# Reshaping a minibinder against a bacterial VOC family protein

The target is a bacterial VOC family protein: MSEQDSGTPTPPPPGAIVWHDLTVPDADGVADFYRAVCGWSSEPVAMDGYNDHAMTRADGEVIGGVCHARGVNADLPPTWLVYVQVADLRASLDEVRARGGEVLREPHSLGSYGEMAVIRDPAGAALALMGPPRDDG

The starting binder is: NKEEDEELYKKQMATANDLLAKVAKKAKKKAEEGDDEDAEAAERLKSALGMMYKMVMKEAKESEDYEEVFAEFDDFTAIMLEYLSQ

This is the structural model for those sequences.
Amino acid sequence: MSEQDSGTPTPPPPGAIVWHDLTVPDADGVADFYRAVCGWSSEPVAMDGYNDHAMTRADGEVIGGVCHARGVNADLPPTWLVYVQVADLRASLDEVRARGGEVLREPHSLGSYGEMAVIRDPAGAALALMGPPRDDG
Amino acid sequence: NKEEDEELYKKQMATANDLLAKVAKKAKKKAEEGDDEDAEAAERLKSALGMMYKMVMKEAKESEDYEEVFAEFDDFTAIMLEYLSQ
């Protein structure tokens, strides 16, 4: 109610696409492919004995990630996932299940960025959903 | 001033990447210990922090005000430091 914690960011509006990720078995080779094909640059993201890649345009804009299909990401489909902001992640996941979709990755925290989950629609296309942070005090 | 802010941003990103590498190493150790529940939780955290690192990079490139970006670094760094302290 006071302004003492006014540093809390405003979440993106529901429906916005807020991120893009690609998860593949050989992210080093695929990042090189997109550097050559799209003229992108990349920065390493330190992982467990390997690097994932943050991909940027020539003008500096970060477009998303190219990540290795390892560990908990090993079963993600090798396709560009868009991340769509939703107002209530768990309500959205209930709708996914009720309407013939599948939850591929249950919610997990991204700190002040909120929570994310990965789904598959009834046609088999994968999508990521981003919800606001849980307010669990 | 803008050149100074960019240099500070680069230093903070390098610091965050070093912390992420330490988090990744700790998560690898937990995965190697063979406790499936702890190993899976550690891998999920590692993946989340890697994604958060990339999202901070995106925010920094889009922002006109580095003060907000530096606040995001503080929050992100605090999460990593808390994990490493456990």

Every structure and binding outcome here comes from prediction, and none has been measured.

## Helices 1 and 2 against the target's strands

The first mutant changes the starting binder's alanine 48 to leucine, a swap computed to be unfavorable. Ala48, on helix 2, only grazes the target's His108, Ser109 and Leu110. With leucine the binder cannot be placed reliably, which suggests too little room for a bulkier group. The starting sequence remains the working design.

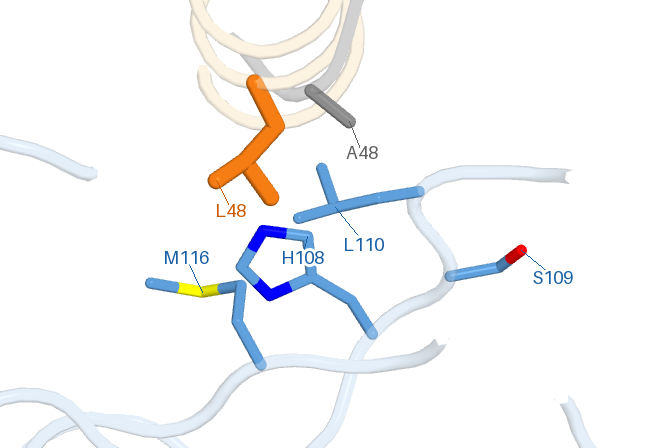
Alanine 48 to leucine, overlaid on the earlier pose near target His108, Ser109 and Leu110, with the old side chain gray, the new one orange and target residues blue. Here and below, any dashes link polar atoms that lie close in one sampled model; the text goes by what most predictions agree on, which may be fewer bonds.

Changing leucine 20 to serine is computed to be strongly unfavorable. Leu20 reaches from helix 1 to rest on the target's Ala46, and the mutant has no dependable binding position. A short, polar serine probably cannot replace that hydrophobic contact, so leucine stays.

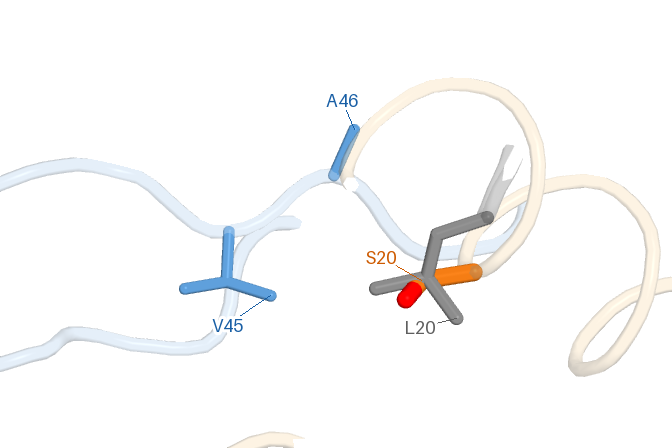
Leucine 20 to serine, beside target Val45 and Ala46.

Serine 47 to alanine comes out about neutral in the prediction. This helix 2 serine hydrogen bonds to the target's Asn73, whereas alanine only brushes Val72 and Asn73. Elsewhere, binder Lys25 replaces Lys28 against target Asp48, and binder Leu20 slips off Ala46. The hydrogen bond appears dispensable, but the swap is not adopted.

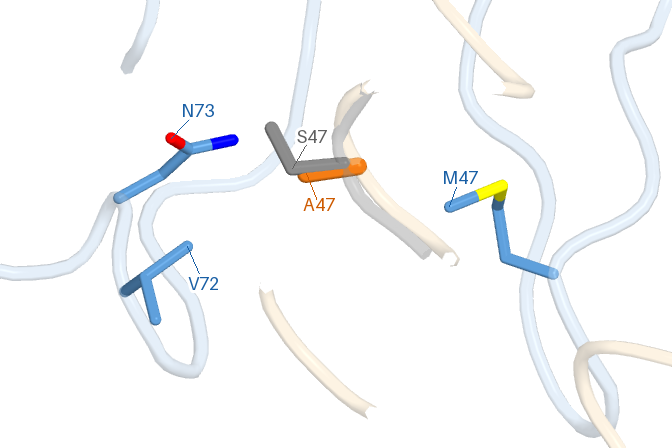
Serine 47 to alanine, near target Met47, Val72 and Asn73.

For asparagine 17 to phenylalanine, the computed effect is sharply unfavorable. Asn17, on helix 1, hydrogen bonds to the backbone of target Ala46, and without it the binder's placement becomes uncertain. A phenyl ring cannot make that bond and may also crowd the strand. Asparagine is retained.

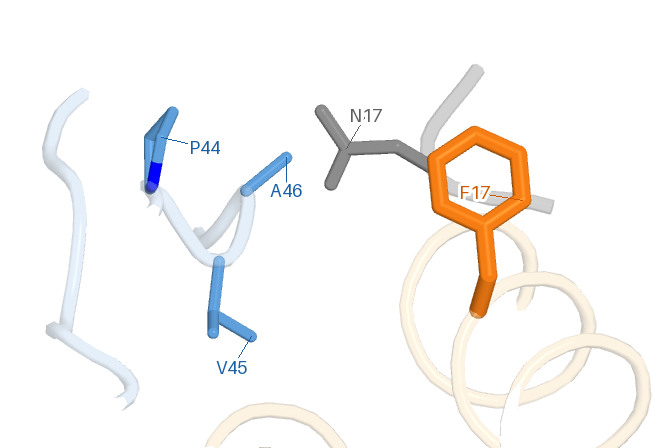
Asparagine 17 to phenylalanine, overlaid on the earlier pose beside target Pro44, Val45 and Ala46.

Valine 56 to phenylalanine is computed to be unfavorable. Val56 sits on helix 2 against the target's Tyr113. Aromatic rings can pair well, but this mutant yields no trustworthy complex, perhaps because the larger side chain does not fit. The working design is unchanged.

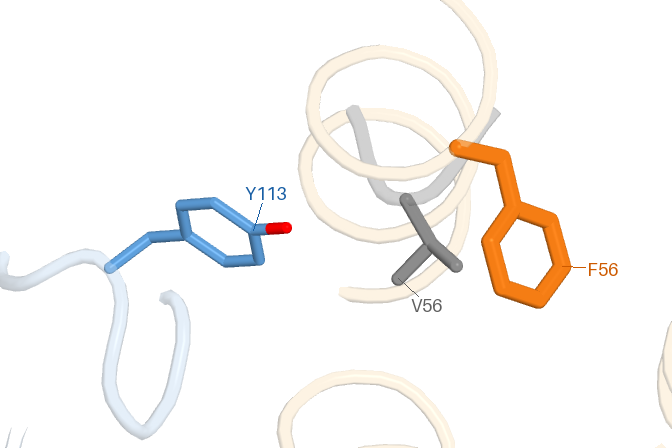
Valine 56 to phenylalanine, overlaid on the earlier pose next to target Tyr113.

## Around the target's Trp19 and Tyr113

The next mutant combines leucine 20 to valine with methionine 55 to isoleucine, and is computed to be very unfavorable. Leu20 covers target Ala46, while Met55 on helix 2 lies against Trp19, Tyr113 and Met130. Both replacements are hydrophobic, yet no reliable binding mode emerges. Their shorter, beta-branched shapes may fit poorly, though either swap could be responsible. Neither is kept.

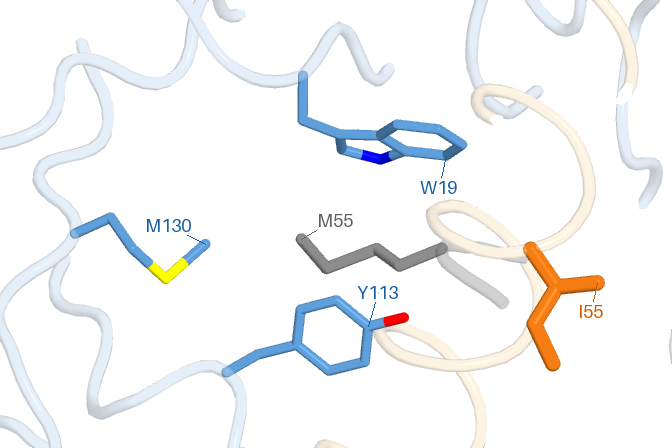
Methionine 55 to isoleucine, overlaid on the earlier pose among target Trp19, Tyr113 and Met130.

Methionine 51 to phenylalanine is computed to be favorable. From helix 2, Met51 touches the target's Trp19, Tyr83 and Leu110. Phenylalanine holds those contacts and extends to Tyr113 and Met130, taking over the latter from binder Met55. Binder Glu59 also meets Tyr113. A broad, rigid ring seems to fill this aromatic, hydrophobic patch more completely, and the mutant becomes the working design.

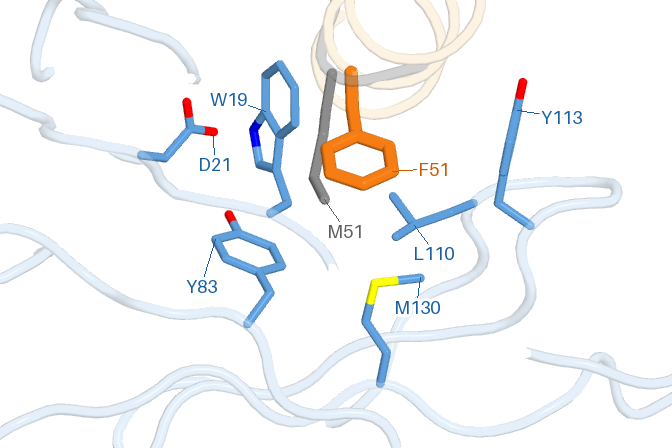
Methionine 51 to phenylalanine, among target Trp19, Tyr83, Leu110, Tyr113 and Met130.

Together, leucine 20 to alanine, alanine 48 to serine and lysine 61 to leucine are computed to be highly unfavorable. In the working design, Leu20 contacts target Ala46, Ala48 contacts Leu110, and Lys61 on helix 2 contacts Gly60 and Val62. The mutant cannot be positioned with confidence and is set aside. Shortening Leu20 is a plausible cause, given the serine result, but the swaps cannot be separated.

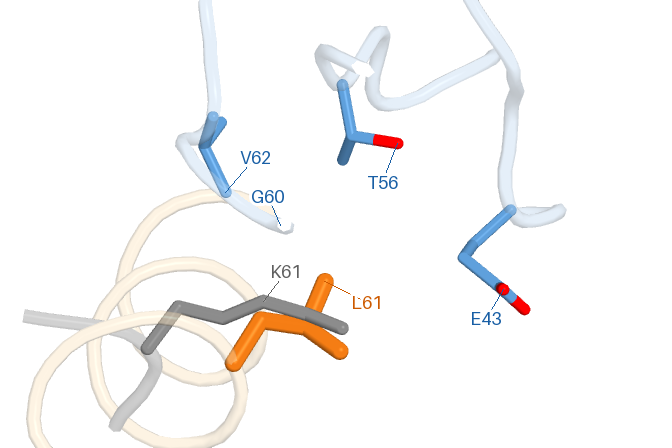
Lysine 61 to leucine, near target Glu43, Gly60 and Val62.

Pairing lysine 28 to glycine with lysine 54 to leucine gives an unfavorable computed result. Position 28, on helix 1, skims target Asp48 either way. Lys54, on helix 2, lies along the target's Trp19 and Val45 and forms a salt bridge with Asp21. Leucine keeps the nonpolar contacts and adds Ala54 but cannot pair with the acid, and binder Lys46 leaves target Met47. The lost salt bridge may matter, as may glycine's tendency to loosen a helix. Both lysines stay.

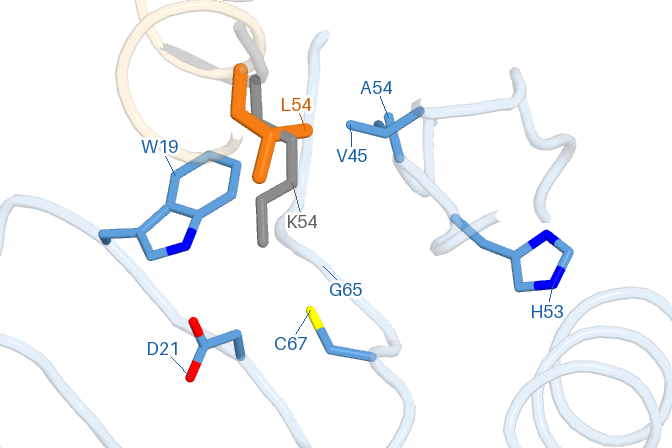
Lysine 54 to leucine, near target Trp19, Asp21, Val45 and Ala54.

A mutant with methionine 55 to glutamine and glutamate 72 to lysine is computed to be favorable. Gln55 lies against the target's Trp19 and Tyr113 as methionine does, so a polar but similarly long, flexible side chain seems acceptable here. On helix 3, Glu72 grazes Tyr113, while Lys72 makes no lasting contact with the target. The contacts do not explain the gain or show which swap supplies it. Both enter the working design.

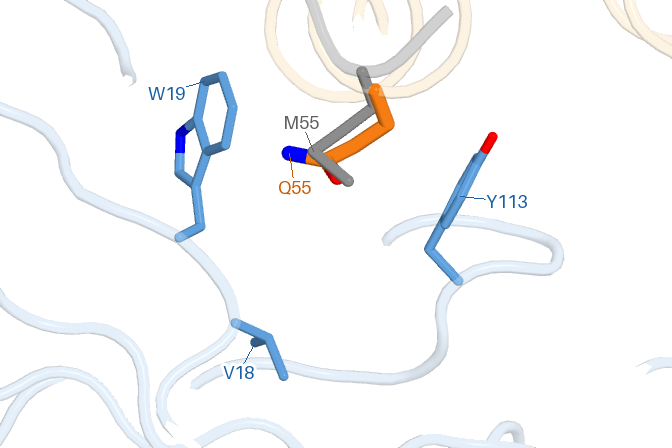
Methionine 55 to glutamine, beside target Val18, Trp19 and Tyr113.

## Near the target's Val72 and Met47 loops

Arginine 44 to phenylalanine is computed to be strongly unfavorable. Arg44, on helix 2, makes only glancing contact with target Val72. Phenylalanine presses against Val72, Arg105 and His108, while binder Lys28 loses Asp48. The added contact evidently does not help, possibly because a bulky nonpolar ring is ill suited to this partly polar edge. The swap is dropped.

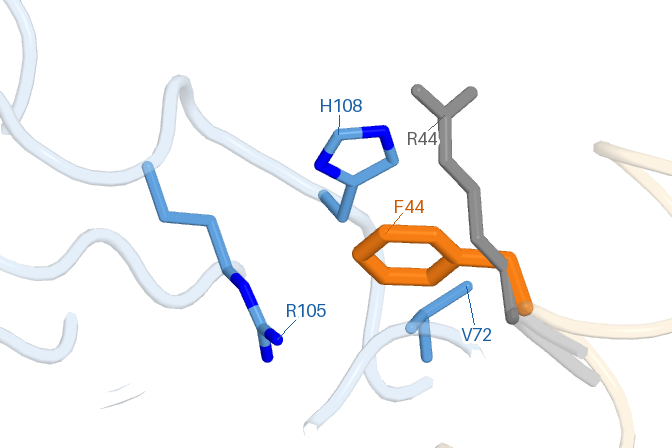
Arginine 44 to phenylalanine, with target Val72, Arg105 and His108.

The prediction for glycine 50 to serine is unfavorable. Gly50, within helix 2, sits just within reach of target Val45. Serine instead meets Met47, and binder Lys25 replaces Lys28 at target Asp48. Even a small side chain may disturb the helix's close approach here, so the working design keeps glycine.

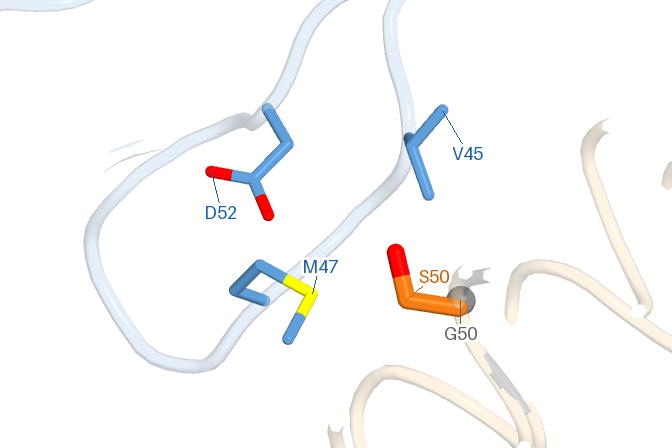
Glycine 50 to serine, near target Val45, Met47 and Asp52.

Alanine 27 to leucine, aspartate 36 to glycine and arginine 44 to glutamate are jointly computed to be favorable. Positions 27 and 36, on helices 1 and 2, have no persistent target contact before or after. Glu44 settles against the target's Val72 and His108, where arginine only brushes Val72. Binder Met13 also gains target Glu43, while Met57 leaves Val62. An acid may suit the neighborhood of target His108 and Arg105, but the other swaps could act through the binder's fold. All three are carried forward.

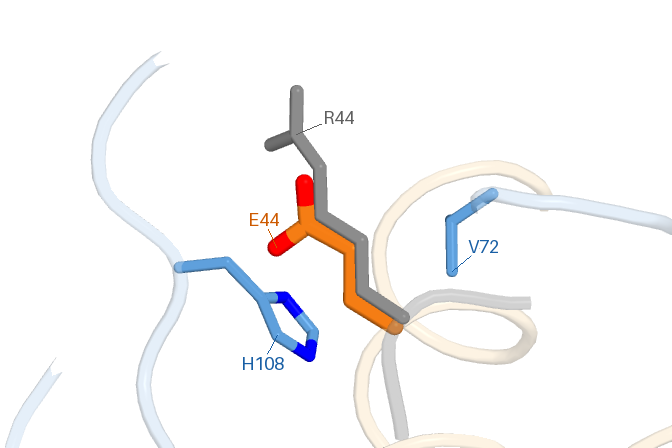
Arginine 44 to glutamate, beside target Val72 and His108.

Combining asparagine 17 to tryptophan, glutamate 44 to threonine and lysine 46 to methionine is computed to be severely unfavorable. The swaps replace the residue bonded to target Ala46, the one against Val72 and His108, and the helix 2 lysine resting on Met47. No dependable complex results, and the mutant is discarded. Tryptophan may repeat phenylalanine's problem at position 17, although nothing isolates it.

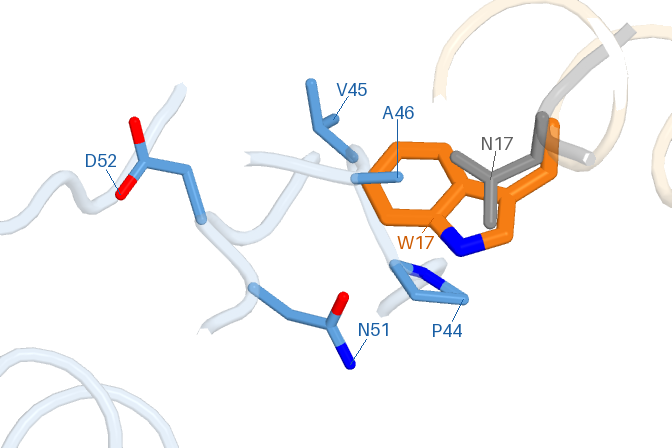
Asparagine 17 to tryptophan, overlaid on the earlier pose near target Pro44, Val45 and Ala46.

## Along helix 2 and on helix 1

Lysine 61 to arginine is computed to be favorable. Both side chains rest against the target's Gly60 and both are positively charged. Arginine's flat guanidinium group may lie better on the loop, but the unchanged contacts leave the gain unexplained. This mutant is now the working design.

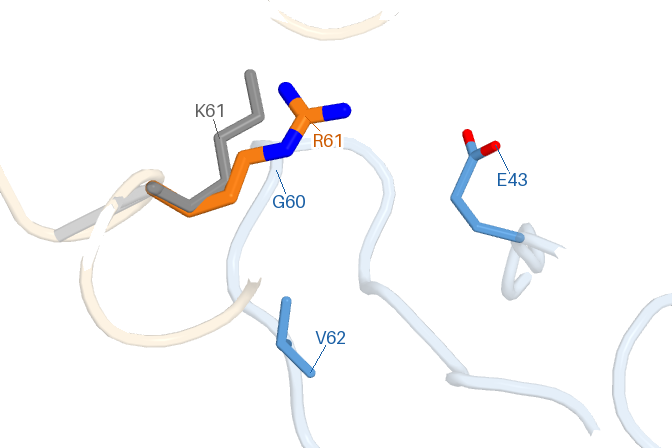
Lysine 61 to arginine, near target Glu43, Gly60 and Val62.

With lysine 54 to arginine and methionine 57 to isoleucine, the computed outcome is very unfavorable. Arg54 preserves the contacts with target Trp19 and Val45 and the Asp21 salt bridge, and adds Cys67. Further along helix 2, Met57 lies firmly against target Glu43 and Ala54, whereas Ile57 only skims them and their neighbors. Binder Arg61 gains a salt bridge to target Glu43 and Ser47 a hydrogen bond to Asn73, but Lys46 loses its salt bridge to Asp48. Looser packing at 57 or arginine's bulk at 54 could outweigh the gains. Neither swap is adopted.

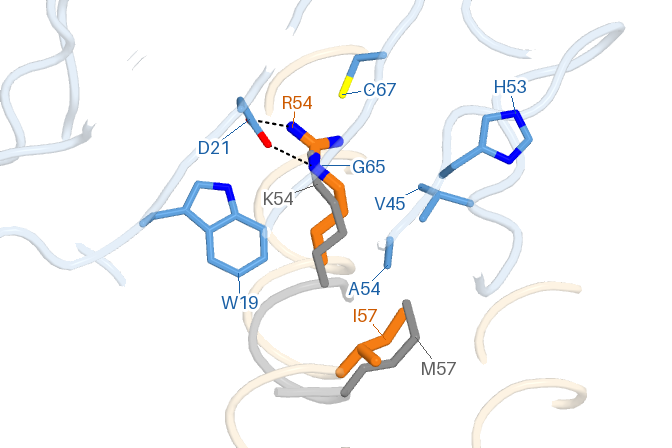
Lysine 54 to arginine with methionine 57 to isoleucine, in a view including target Trp19, Asp21, Val45, Ala54 and Cys67.

Tyrosine 9 to phenylalanine is computed to be essentially neutral. Neither ring at this helix 1 position stays in touch with the target, so removing the hydroxyl probably has little bearing on the interface. Tyrosine remains.

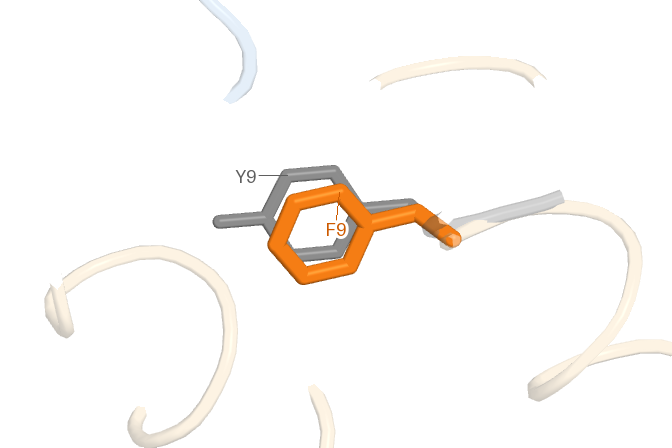
Tyrosine 9 to phenylalanine, with no target residue close enough to be drawn.

## What this target wants from a binder

The best design overall carries Leu27, Gly36, Glu44, Phe51, Gln55, Arg61 and Lys72. It is computed to be far more favorable than the start, with a confidently predicted interface.

Its sequence is: NKEEDEELYKKQMATANDLLAKVAKKLKKKAEEGDGEDAEAAEELKSALGFMYKQVMKEARESEDYEEVFAKFDDFTAIMLEYLSQ

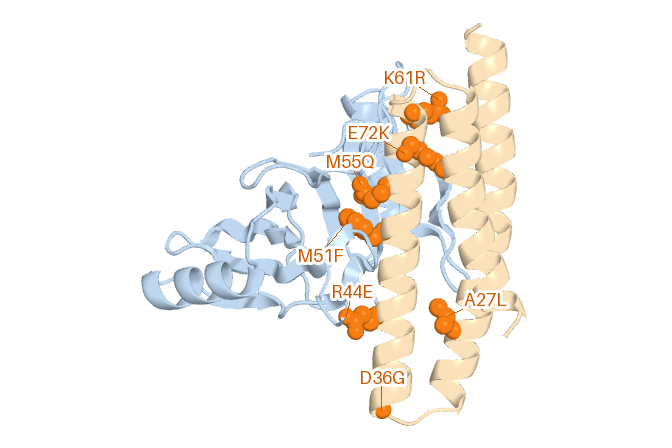
The final complex, with the target pale blue, the binder pale orange and side chains that differ from the start as orange spheres.

The predictions favor an aromatic ring at binder position 51, set among the target's Trp19, Tyr83, Leu110, Tyr113 and Met130. Around it, the preferred design has long, flexible side chains: Lys54 paired with target Asp21, Gln55 against Trp19 and Tyr113, and Met57 against Glu43 and Ala54. On helix 1, the predictions favor a hydrogen-bonding Asn17 and a hydrophobic Leu20, both at target Ala46.

At the edges, they favor Arg61 by target Gly60. The best model also has Lys46 paired with target Asp48, and Glu44 against His108 and hydrogen bonded to the Ser109 backbone, though neither residue's contribution is isolated.

The predictions argue against enlarging binder Ala48, Gly50 or Val56, shortening Leu20, or placing aromatic rings at 17 or 44. Extra contact alone is not enough: phenylalanine adds contacts at both 51 and 44, yet is computed to be favorable only at 51, in the hydrophobic patch.